# Minibinder design notes: GUN4-like domain-containing protein (Nostocales)

The target is the GUN4-like domain-containing protein from Nostocales, and the binder is a 66-residue minibinder.

Target: MWFWEEDSIESEILKKYERALVAIGVNLSQEEVQNALEICTSGLEDALRRTIEYVLWLHENNRDIFPNAILIRALQEQWQPVAWRDEYLELPMLQSPGQRWWNAAAKMWGDDLRNRLVADVFYDNGQEFIKFSNGKELVVETAWRWEWERVLKYATI

Starting binder: LEGLSYEEMRRLLLRMAREDPELREEFLRLLRIIEESGGRVGFGFYDRVRDLVEKARRRAEERRRQ

This is the structural model for those sequences.
Amino acid sequence: MWFWEEDSIESEILKKYERALVAIGVNLSQEEVQNALEICTSGLEDALRRTIEYVLWLHENNRDIFPNAILIRALQEQWQPVAWRDEYLELPMLQSPGQRWWNAAAKMWGDDLRNRLVADVFYDNGQEFIKFSNGKELVVETAWRWEWERVLKYATI
Amino acid sequence: LEGLSYEEMRRLLLRMAREDPELREEFLRLLRIIEESGGRVGFGFYDRVRDLVEKARRRAEERRRQ
């Protein structure tokens, strides 16, 4: 998984920004990205914030976006945020496919049924996964391609 | 909730299970999830915890008013 301890400050920081990073196209399992994260001894949160700020600006200005390269540079050069607001994490552009699926499942099945059928949605090894209460797993990308009836059957059988 | 350490989350879930018999099984199920994963849980787990804690808080407020 990660080279940090599960309860480390770095792990907590990364959990906070993970979905936004995935949403903008960062591959957190890419070797170069992981190397940059490992070498970053201080300023991790600032670099993540600035990465997201810069991508938002590039998107707003219709520029090409290379999110892995941006993150690597931000970590190596210890970039600082300019005008970060935690509310940015609520922007639609920063909602990962897994977050969007989780929200859609609540709309489709209701909160109670979703929470009974789905144990967790999480990121692992470059992809987001749904873990169902029956023990089955499904890649979020695959879940989006399936009809909701098929997903429901998979979660219940 | 994402800012809680593994031990803080465990203590929260155990306390909530002790204090609300109606929701106890659900809190214990969440506790089992985090224990079996070794603390490696995703955002779906945290949203489930948040929903259940909110439900428990509303139930406790209802009891206090009666």
């Amino acid at each position: 998984m990660w080279f940090w301890e599960e309860d480390s400050i770095e792990s907590e920081i990364l959990k906070k920004y993970e979905r936004a990073l995935v949403a903008i196209g960062v591959n957190l399992s890419q070797e170069e990205v992981q190397n940059a994260l490992e070498i970053c001894t201080s300023g991790l949160e600032d670099a993540l914030r600035r990465t997201i700020e810069y991508v938002l600006w590039l998107h707003e200005n219709n520029r090409d976006i290379f999110p892995n390269a941006i993150l690597i540079r931000a970590l190596q050069e210890q970039w600082q945020p300019v005008a970060w607001r935690d509310e940015y994490l609520e922007l639609p552009m920063l909602q990962s496919p897994g977050q969007r699926w989780w929200n859609a499942a609540a709309k489709m099945w209701g909160d109670d049924l979703r929470n009974r059928l789905v144990a967790d949605v999480f990121y692992d090894n470059g992809q987001e996964f749904i873990k169902f209460s029956n023990g089955k797993e499904l890649v979020v990308e695959t879940a989006w391609r399936w009809e909701w009836e098929r997903v429901l059957k998979y979660a219940t059988i | 909730l994402e800012g809680l350490s593994y031990e803080e989350m465990r203590r929260l879930l155990l306390r909530m299970a002790r204090e609300d018999p109606e929701l106890r099984e659900e809190f214990l199920r969440l506790l089992r999830i985090i224990e079996e994963s070794g603390g490696r849980v995703g955002f779906g787990f945290y949203d489930r915890v948040r929903d259940l804690v909110e439900k428990a808080r509303r139930r406790a407020e209802e009891r206090r008013r009666q």

Every structure and every outcome on this page is computed by a prediction model, and none has been tested at the bench.

## Round 1: L4Y, F43Q, Y46M

The parent here is the starting design. L4Y sits in the binder's N-terminal loop, while F43Q and Y46M sit on its third helix. Together the three mutations underperform the parent by a wide margin in silico, so the parent stays.

In the parent, L4 has no lasting contact with the target. F43 is far busier: its ring packs against the target's R19, G98, Q99, W102 and V121, and its backbone pairs with that of V121. Y46 hydrogen-bonds to the target's K15. With the mutations in place, the model no longer settles on a trustworthy placement of the binder, so there are no new contacts to read. The loss of a large nonpolar ring at 43 is a likely contributor, since glutamine is polar, but the three changes are not separated.

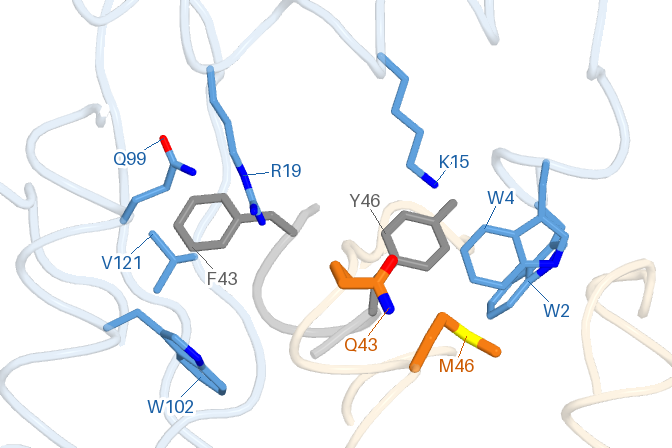
Close-up of F43Q and Y46M, with the old side chains in gray, the new ones in orange and the target's W2, W4, K15, R19, Q99, W102 and V121 in blue. Throughout, dashed lines are the polar contacts of just the one model drawn; a bond that most other predictions lack is treated as absent in the text.

## Round 2: F43M

This mutation changes only position 43, at the start of helix 3. It underperforms the parent by a wide margin in silico, and the starting design remains the parent.

Again the predicted placement is lost, this time with a single change to blame. Methionine is nonpolar, as phenylalanine is, so greasiness alone does not seem to be enough among the target's R19, G98, Q99, W102 and V121. What methionine lacks is the flat aromatic ring, and that is probably what this site misses.

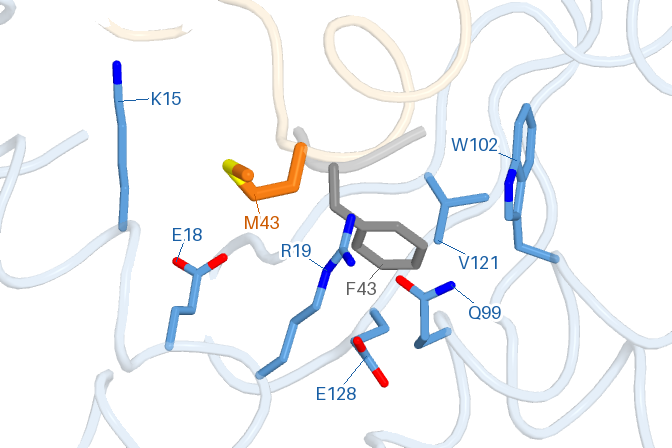
Close-up of F43M beside the target's K15, E18, R19, Q99, W102, V121 and E128.

## Round 3: L28E, G44A, D47E

L28E lies on helix 2, and G44A and D47E lie on helix 3. In silico the trio outperforms the parent and becomes the new parent.

Position 28 has no steady contact with the target before or after. G44 starts with backbone hydrogen bonds to the target's D120 and V121; A44 instead packs against W102, D120 and V121. D47 and E47 both hydrogen-bond to the target's W102 and pack on it, as the two side chains carry the same charge and differ only in length. Alanine's extra methyl may add some nonpolar contact, but this round cannot say which of the three mutations earns the gain.

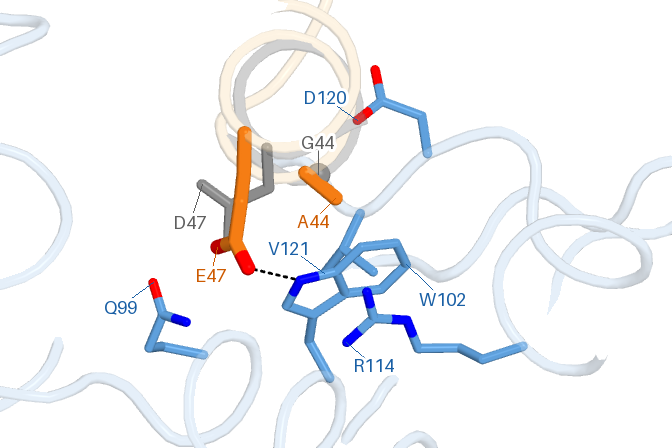
Close-up of G44A and D47E beside the target's Q99, W102, R114, D120 and V121.

## Round 4: F45K

Position 45 is on helix 3, two residues after F43. The mutation underperforms the parent by a wide margin in silico, and the parent is kept.

In the parent, the backbone of F45 hydrogen-bonds to the target's D120. Its side chain has no listed contact, and after the mutation the binder has no reliable placement. A positive lysine near an acidic D120 might sound attractive, yet the prediction goes the other way. The contacts do not explain why; perhaps the position needs a nonpolar side chain rather than a charged one.

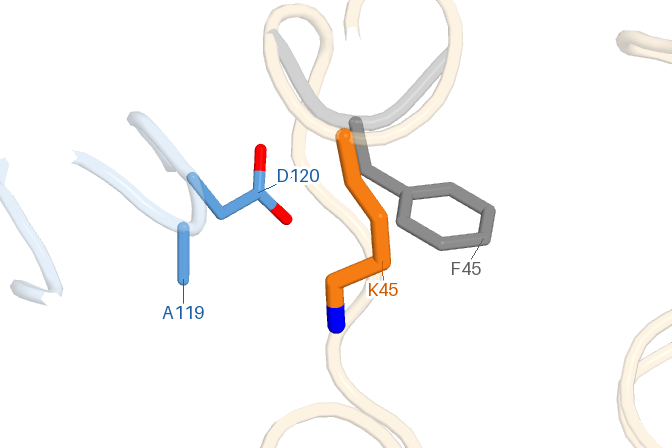
Close-up of F45K beside the target's A119 and D120.

## Round 5: A44G

This mutation returns position 44 to glycine while E28 and E47 stay. It ranks level with the parent in silico, so the parent, with A44, is retained.

The packing of A44 on the target's W102, D120 and V121 gives way to backbone hydrogen bonds with D120 and V121. Nearby, the binder's R48 now packs on A119, and its D51 forms a salt bridge with R114 and a hydrogen bond to N115, while E47 loses its hydrogen bond to W102. Gains and losses seem to cancel. Both residues are small, which may be what matters at this position.

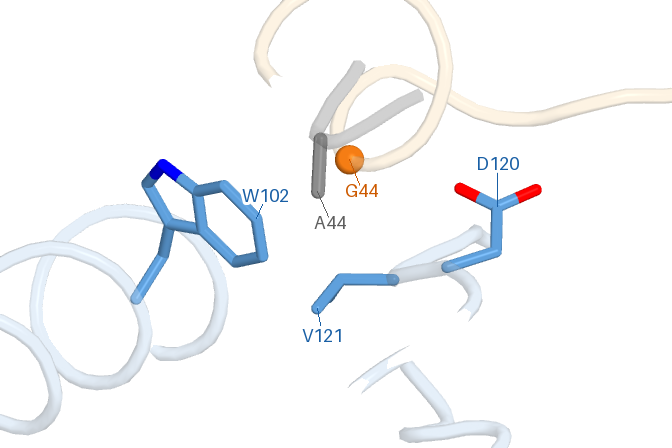
Close-up of A44G beside the target's W102, D120 and V121.

## Round 6: E47D

Position 47, on helix 3, goes back to the shorter acid. The mutation outperforms the parent in silico and is carried forward, so the new parent differs from the starting design by L28E and G44A.

The contacts do not account for this. E47 hydrogen-bonds to the target's W102 and packs on it, whereas D47 makes only light contact with Q99 and W102. Charge is the same in both, so the difference must come from length or from effects that the contact list misses. The result also suggests that D47E was not what helped in round 3.

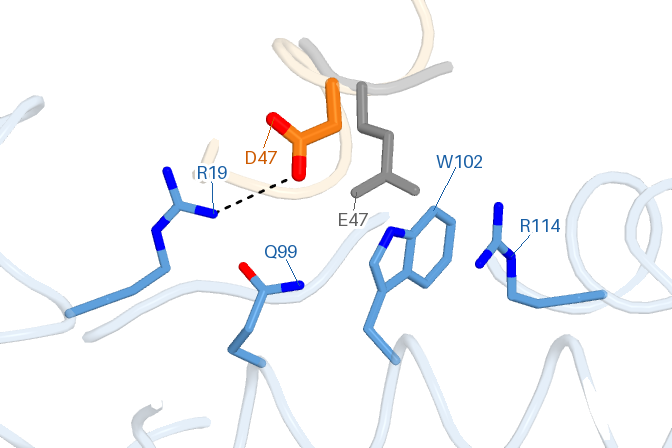
Close-up of E47D beside the target's R19, Q99, W102 and R114.

## Round 7: R11E

R11 is on the binder's first helix. Reversing its charge leaves the design on a par with the parent in silico, and the parent does not change.

Neither the arginine nor the glutamate has a steady contact with the target. A side chain that stays clear of the partner has little direct say in predicted binding, which fits the flat result.

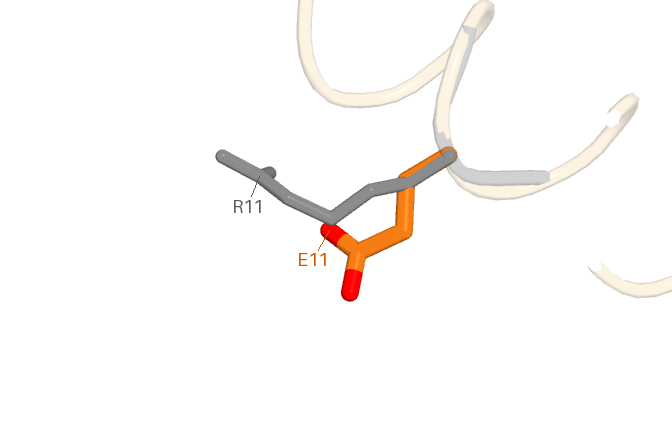
Close-up of R11E, where no target residue is close enough to be drawn.

## Round 8: R29A, F43M, F45V

R29A is on helix 2; the other two mutations are on helix 3. The combination underperforms the parent by a wide margin in silico, and the parent carries on.

R29 has no steady contact with the target, F43 fills its usual place among R19, G98, Q99, W102 and V121, and F45 offers a backbone hydrogen bond to D120. None of this can be traced afterward, because the placement is no longer trustworthy. F43M did the same damage alone in round 2, so losing that ring could be enough here too. What valine does at 45 remains unknown.

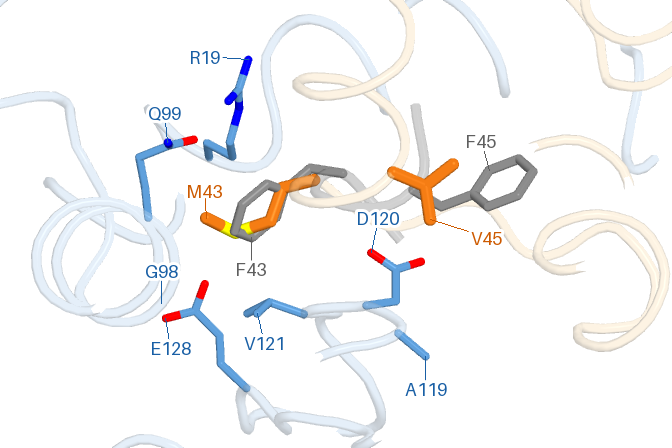
Close-up of F43M and F45V beside the target's R19, G98, Q99, A119, D120, V121 and E128.

## Round 9: R29M, Y46M, D47T

R29M is on helix 2, and Y46M and D47T are on helix 3. In silico this set neither gains nor loses ground, and the parent remains.

The binder shifts on the target. M29 packs on R116, M46 trades the hydrogen bond to K15 for packing on F3, and T47 only grazes W102. The binder's L4, Y6 and M9 all pick up contacts with the target's W4, while F43 stops packing on W102 and R48 loses its hydrogen bond to the backbone of A119. New nonpolar contacts probably offset the lost ones. Y46's bond to K15 looks replaceable, at least in this shifted arrangement.

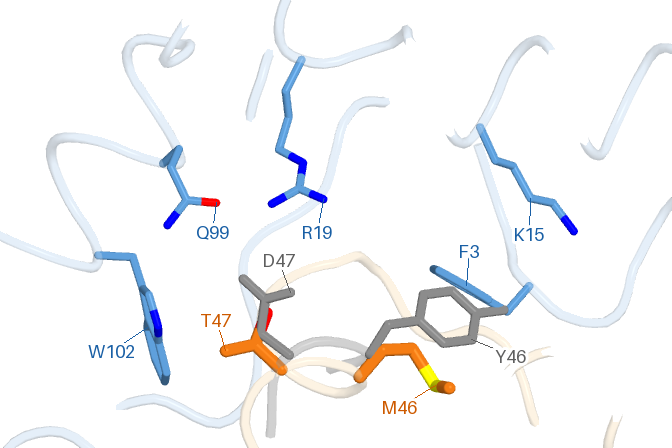
Close-up of Y46M and D47T beside the target's F3, K15, R19, Q99 and W102.

## Round 10: L1Q, I33L, F43Y

L1Q is at the N-terminus, I33L on helix 2 and F43Y on helix 3. The trio underperforms the parent by a wide margin in silico, so the parent holds its place.

Here the contacts can still be read, and they look rich. Position 1 touches nothing steadily in either form, and L33 packs on the target's A119 just as I33 does. Y43 keeps R19, G98, Q99 and V121, adds F122 and Y123, and hydrogen-bonds to E128 and to the backbone of Q99, though it no longer packs on W102. The contacts do not explain so large a drop, and the three mutations are not separated. More hydrogen bonds do not guarantee a better predicted binder.

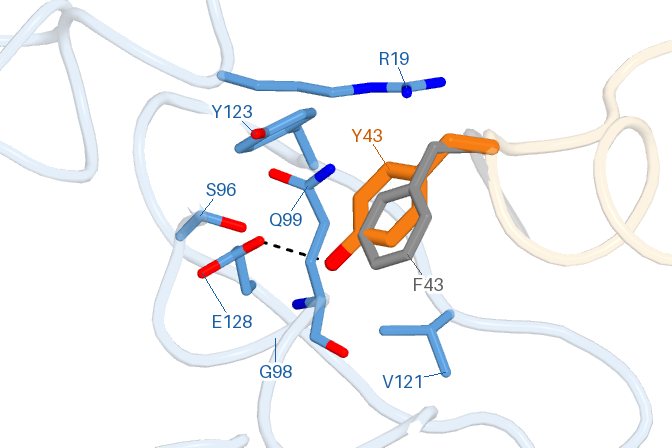
Close-up of F43Y beside the target's R19, S96, G98, Q99, V121, Y123 and E128.

## Round 11: Y6Q, I33F, Y46R

These mutations fall on helix 1, helix 2 and helix 3 in turn. Together they match the parent in silico without passing it, and the parent is unchanged.

At position 6 a backbone hydrogen bond moves from the target's E6 to its D7. F33 packs on A119, as I33 does, and also reaches D120. R46 gives up the tyrosine's hydrogen bond and places a positive charge close to the positive K15. Elsewhere F45 packs on D120, R48 packs on A119, and D51 hydrogen-bonds to N115. The added contacts may compensate for the repulsion at K15.

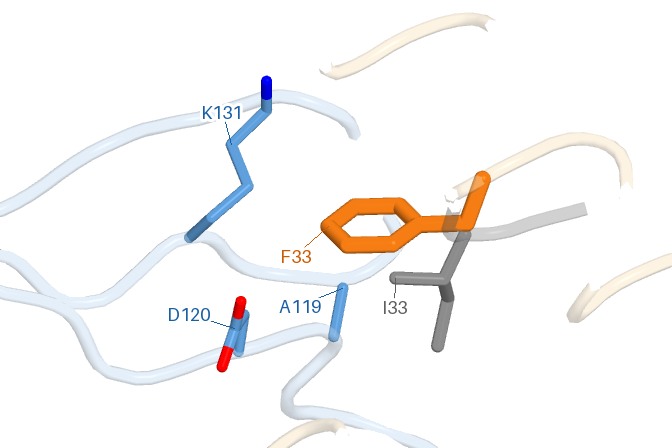
Close-up of I33F beside the target's A119, D120 and K131.

## Round 12: R29P, V41A, F43M

R29P is on helix 2, V41A in the loop before helix 3, and F43M on helix 3. The design underperforms the parent by a wide margin in silico, which leaves the parent as it was.

R29 has no steady contact with the target and V41 only brushes D120, so F43 is the one major contact being changed. Once more no dependable placement emerges. The missing aromatic ring is a sufficient explanation, given round 2, but the proline and the alanine may add to the harm.

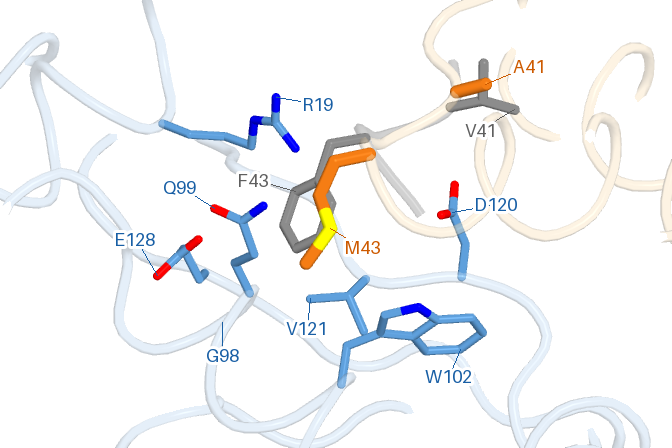
Close-up of F43M and V41A beside the target's R19, G98, Q99, W102, D120, V121 and E128.

## Round 13: G42K

G42 is in the loop leading into helix 3. Replacing it with lysine underperforms the parent by a wide margin in silico, and the parent stands.

The backbone of G42 hydrogen-bonds to the target's D120. With lysine, the model finds no placement it can support. Opposite charges at 42 and D120 should attract, so charge is a poor explanation. Size is a better one: there may be no room for a long side chain where the loop runs so close to the target.

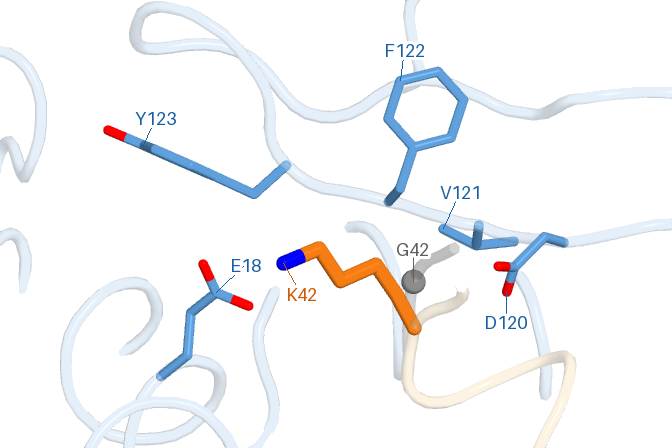
Close-up of G42K beside the target's E18, D120, V121, F122 and Y123.

## Round 14: E2R, F43H, D47E

E2R is in the N-terminal loop, with F43H and D47E on helix 3. As a set they underperform the parent by a wide margin in silico, so nothing is carried forward.

E2 packs on the target's K15, F43 sits in its usual surroundings, and D47 lightly touches Q99 and W102. The mutated binder has no firm placement. Histidine keeps an aromatic ring, but a smaller and more polar one, which may suit F43's site poorly. The other two changes could share the blame.

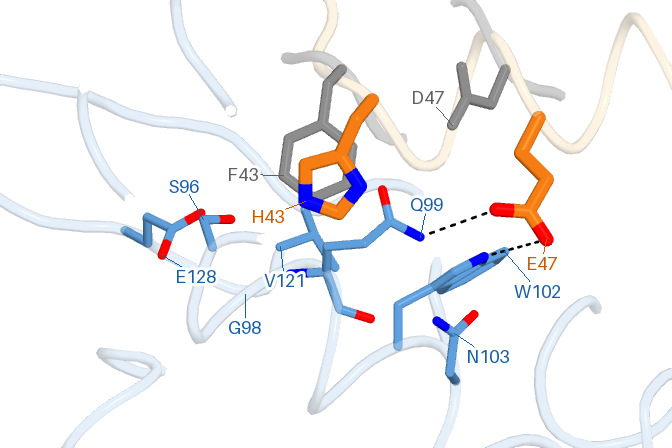
Close-up of F43H and D47E beside the target's S96, G98, Q99, W102, N103, V121 and E128.

## Round 15: E2A, E36A, R48Q

The three mutations lie in the N-terminal loop, on helix 2 and on helix 3. In silico the result is a tie with the parent, which stays in place.

A2 loses the packing on K15 and just grazes the target's E12. Position 36 makes no steady contact either way. R48 packs on W102 and N115 and hydrogen-bonds to the backbone of N115, V118 and A119; Q48 keeps the packing but only the A119 bond. Glutamine is polar without being charged, so a full positive charge at 48 seems unnecessary.

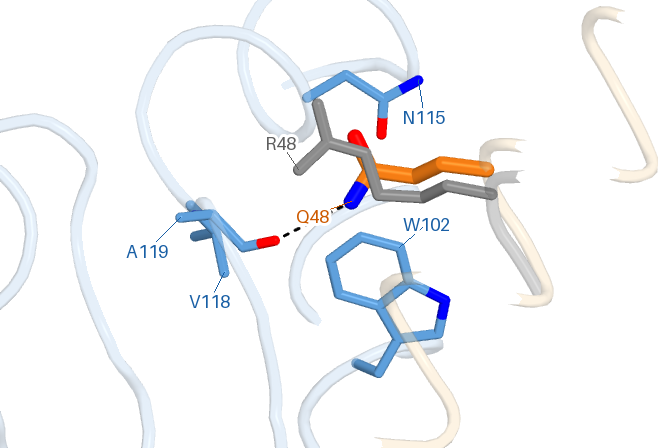
Close-up of R48Q beside the target's W102, N115, V118 and A119.

## Round 16: E2R, S5K, R40N

E2R and S5K are in the N-terminal loop, and R40N is in the loop before helix 3. The trio underperforms the parent in silico, and the parent goes on unchanged.

All three positions lose contact. E2's packing on K15 disappears with arginine, S5's packing on D7 shrinks to a light touch, and R40's salt bridge with the target's D124 is replaced by a faint contact with E6. Asparagine has no charge with which to answer D124, a plausible part of the loss, though the mutations are not tested apart.

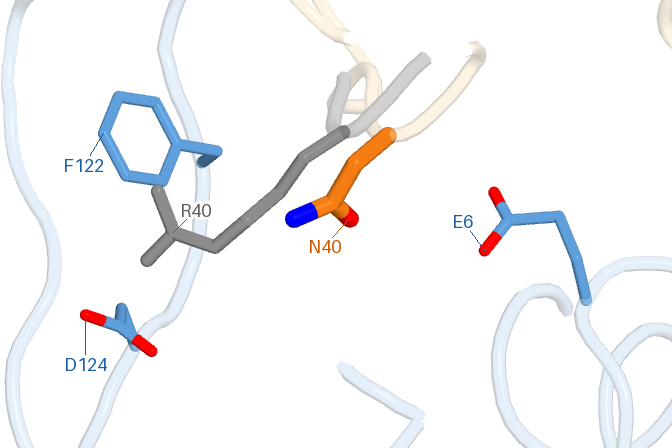
Close-up of R40N beside the target's E6, F122 and D124.

## Round 17: E28L, F43Y, Y46I

E28L is on helix 2, and F43Y and Y46I are on helix 3. They underperform the parent in silico, and the parent is kept.

The binder shifts. Position 28 still has no steady contact. Y43 again packs on R19, G98, Q99, V121 and F122, with hydrogen bonds to E128 and to the backbone of Q99, but not on W102. I46 touches nothing steadily, and its nonpolar side chain cannot replace the tyrosine's hydrogen bond to K15. That loss may contribute, though the mutations arrive together.

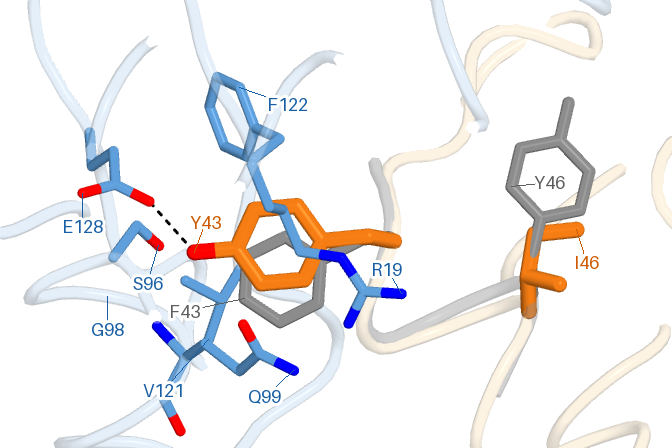
Close-up of F43Y and Y46I beside the target's R19, S96, G98, Q99, V121, F122 and E128.

## Round 18: L31V, D51Q, L52A

L31V is on helix 2, and D51Q and L52A are on helix 3. The set outperforms the parent in silico and becomes the new parent.

Only position 51 changes at the interface. D51 has no steady contact in the parent, while Q51 hydrogen-bonds to the target's N115, a natural match between two polar amide side chains. Positions 31 and 52 have no steady contact before or after, yet their smaller side chains could still matter within the binder. The gain belongs to the set.

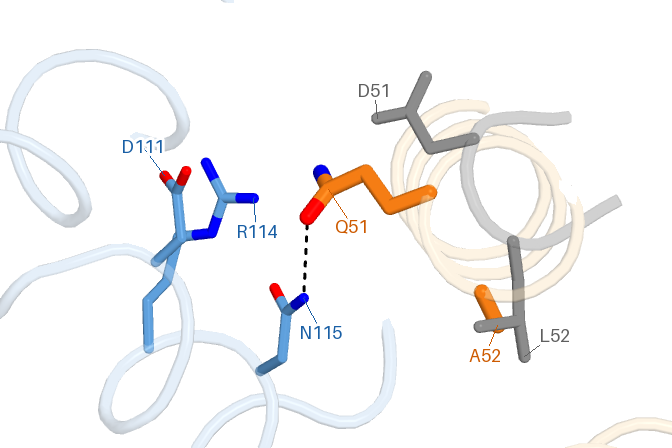
Close-up of D51Q and L52A beside the target's D111, R114 and N115.

## Round 19: R29K, R40I, D47I

R29K is on helix 2, R40I in the loop before helix 3, and D47I on helix 3. This design underperforms the parent by a wide margin in silico, and the parent from round 18 stays.

R29's light touch on R116 vanishes with lysine. I40 swaps packing on M1 for packing on F122 and D124. In this parent D47 hydrogen-bonds to W102, packs on it and forms a salt bridge with R114; I47 keeps only the packing. Isoleucine has neither charge nor polarity to offer there, a likely part of the drop, but the three changes are not separated.

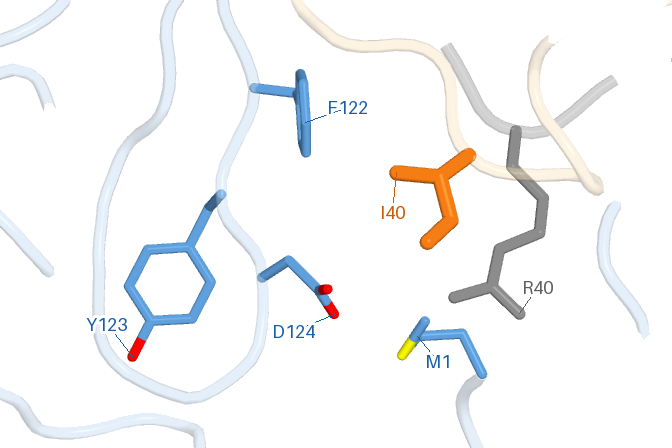
Close-up of R40I beside the target's M1, F122, Y123 and D124.

## The best design

The round 18 design is the overall best. It carries L28E, L31V, G44A, D51Q and L52A relative to the starting binder, and it outperforms that binder by a wide margin in silico.

Final binder: LEGLSYEEMRRLLLRMAREDPELREEFERLVRIIEESGGRVGFAFYDRVRQAVEKARRRAEERRRQ

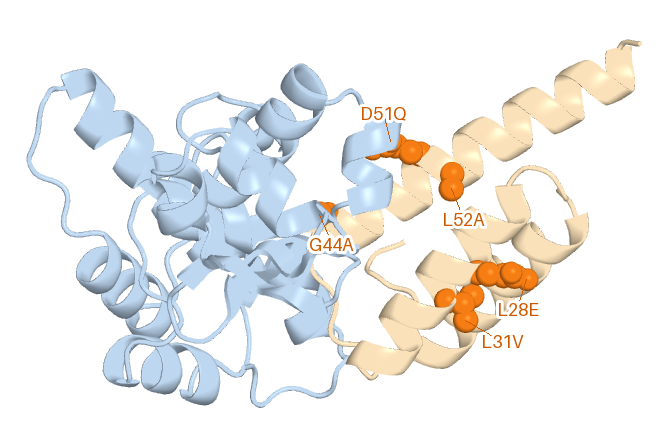
The whole final complex, with the target in pale blue, the binder in pale orange and the side chains that differ from the start as orange spheres.

## What this target wants from a binder

The predictions favor a binder whose third helix, and the loop before it, carry most of the interface. Position 43 is the anchor. It favors phenylalanine among the target's R19, G98, Q99, W102 and V121. Methionine fails there alone, and glutamine, histidine and tyrosine appear only in losing combinations.

Around it, position 42 favors glycine, with its backbone near D120, and lysine should be avoided. Position 44 favors a small residue, with alanine and glycine about equal. Position 45 favors phenylalanine over lysine, though the contacts do not show why.

Position 47 favors aspartate, close to W102 and R114. It outranks glutamate in a direct swap; threonine is tolerated in one combination, and isoleucine appears in a losing one. Position 48 favors a polar side chain that can reach the backbone around A119, and arginine or glutamine will do. Glutamine at 51 can pair with N115, though its benefit was not isolated.

Position 46 is more forgiving. Tyrosine bonds to K15, but methionine and arginine hold level in combinations. Position 33 favors a nonpolar side chain against A119. Arginine at 40 sits near acidic residues and is worth keeping, since asparagine and isoleucine appear only in losing sets. At position 2, alanine is tolerated, while arginine, close to K15, appears only in losing sets.

The broadest caution is that a longer list of contacts does not ensure a better predicted binder. Tyrosine at 43 gains hydrogen bonds in designs that lose, and aspartate at 47 wins its round while touching less.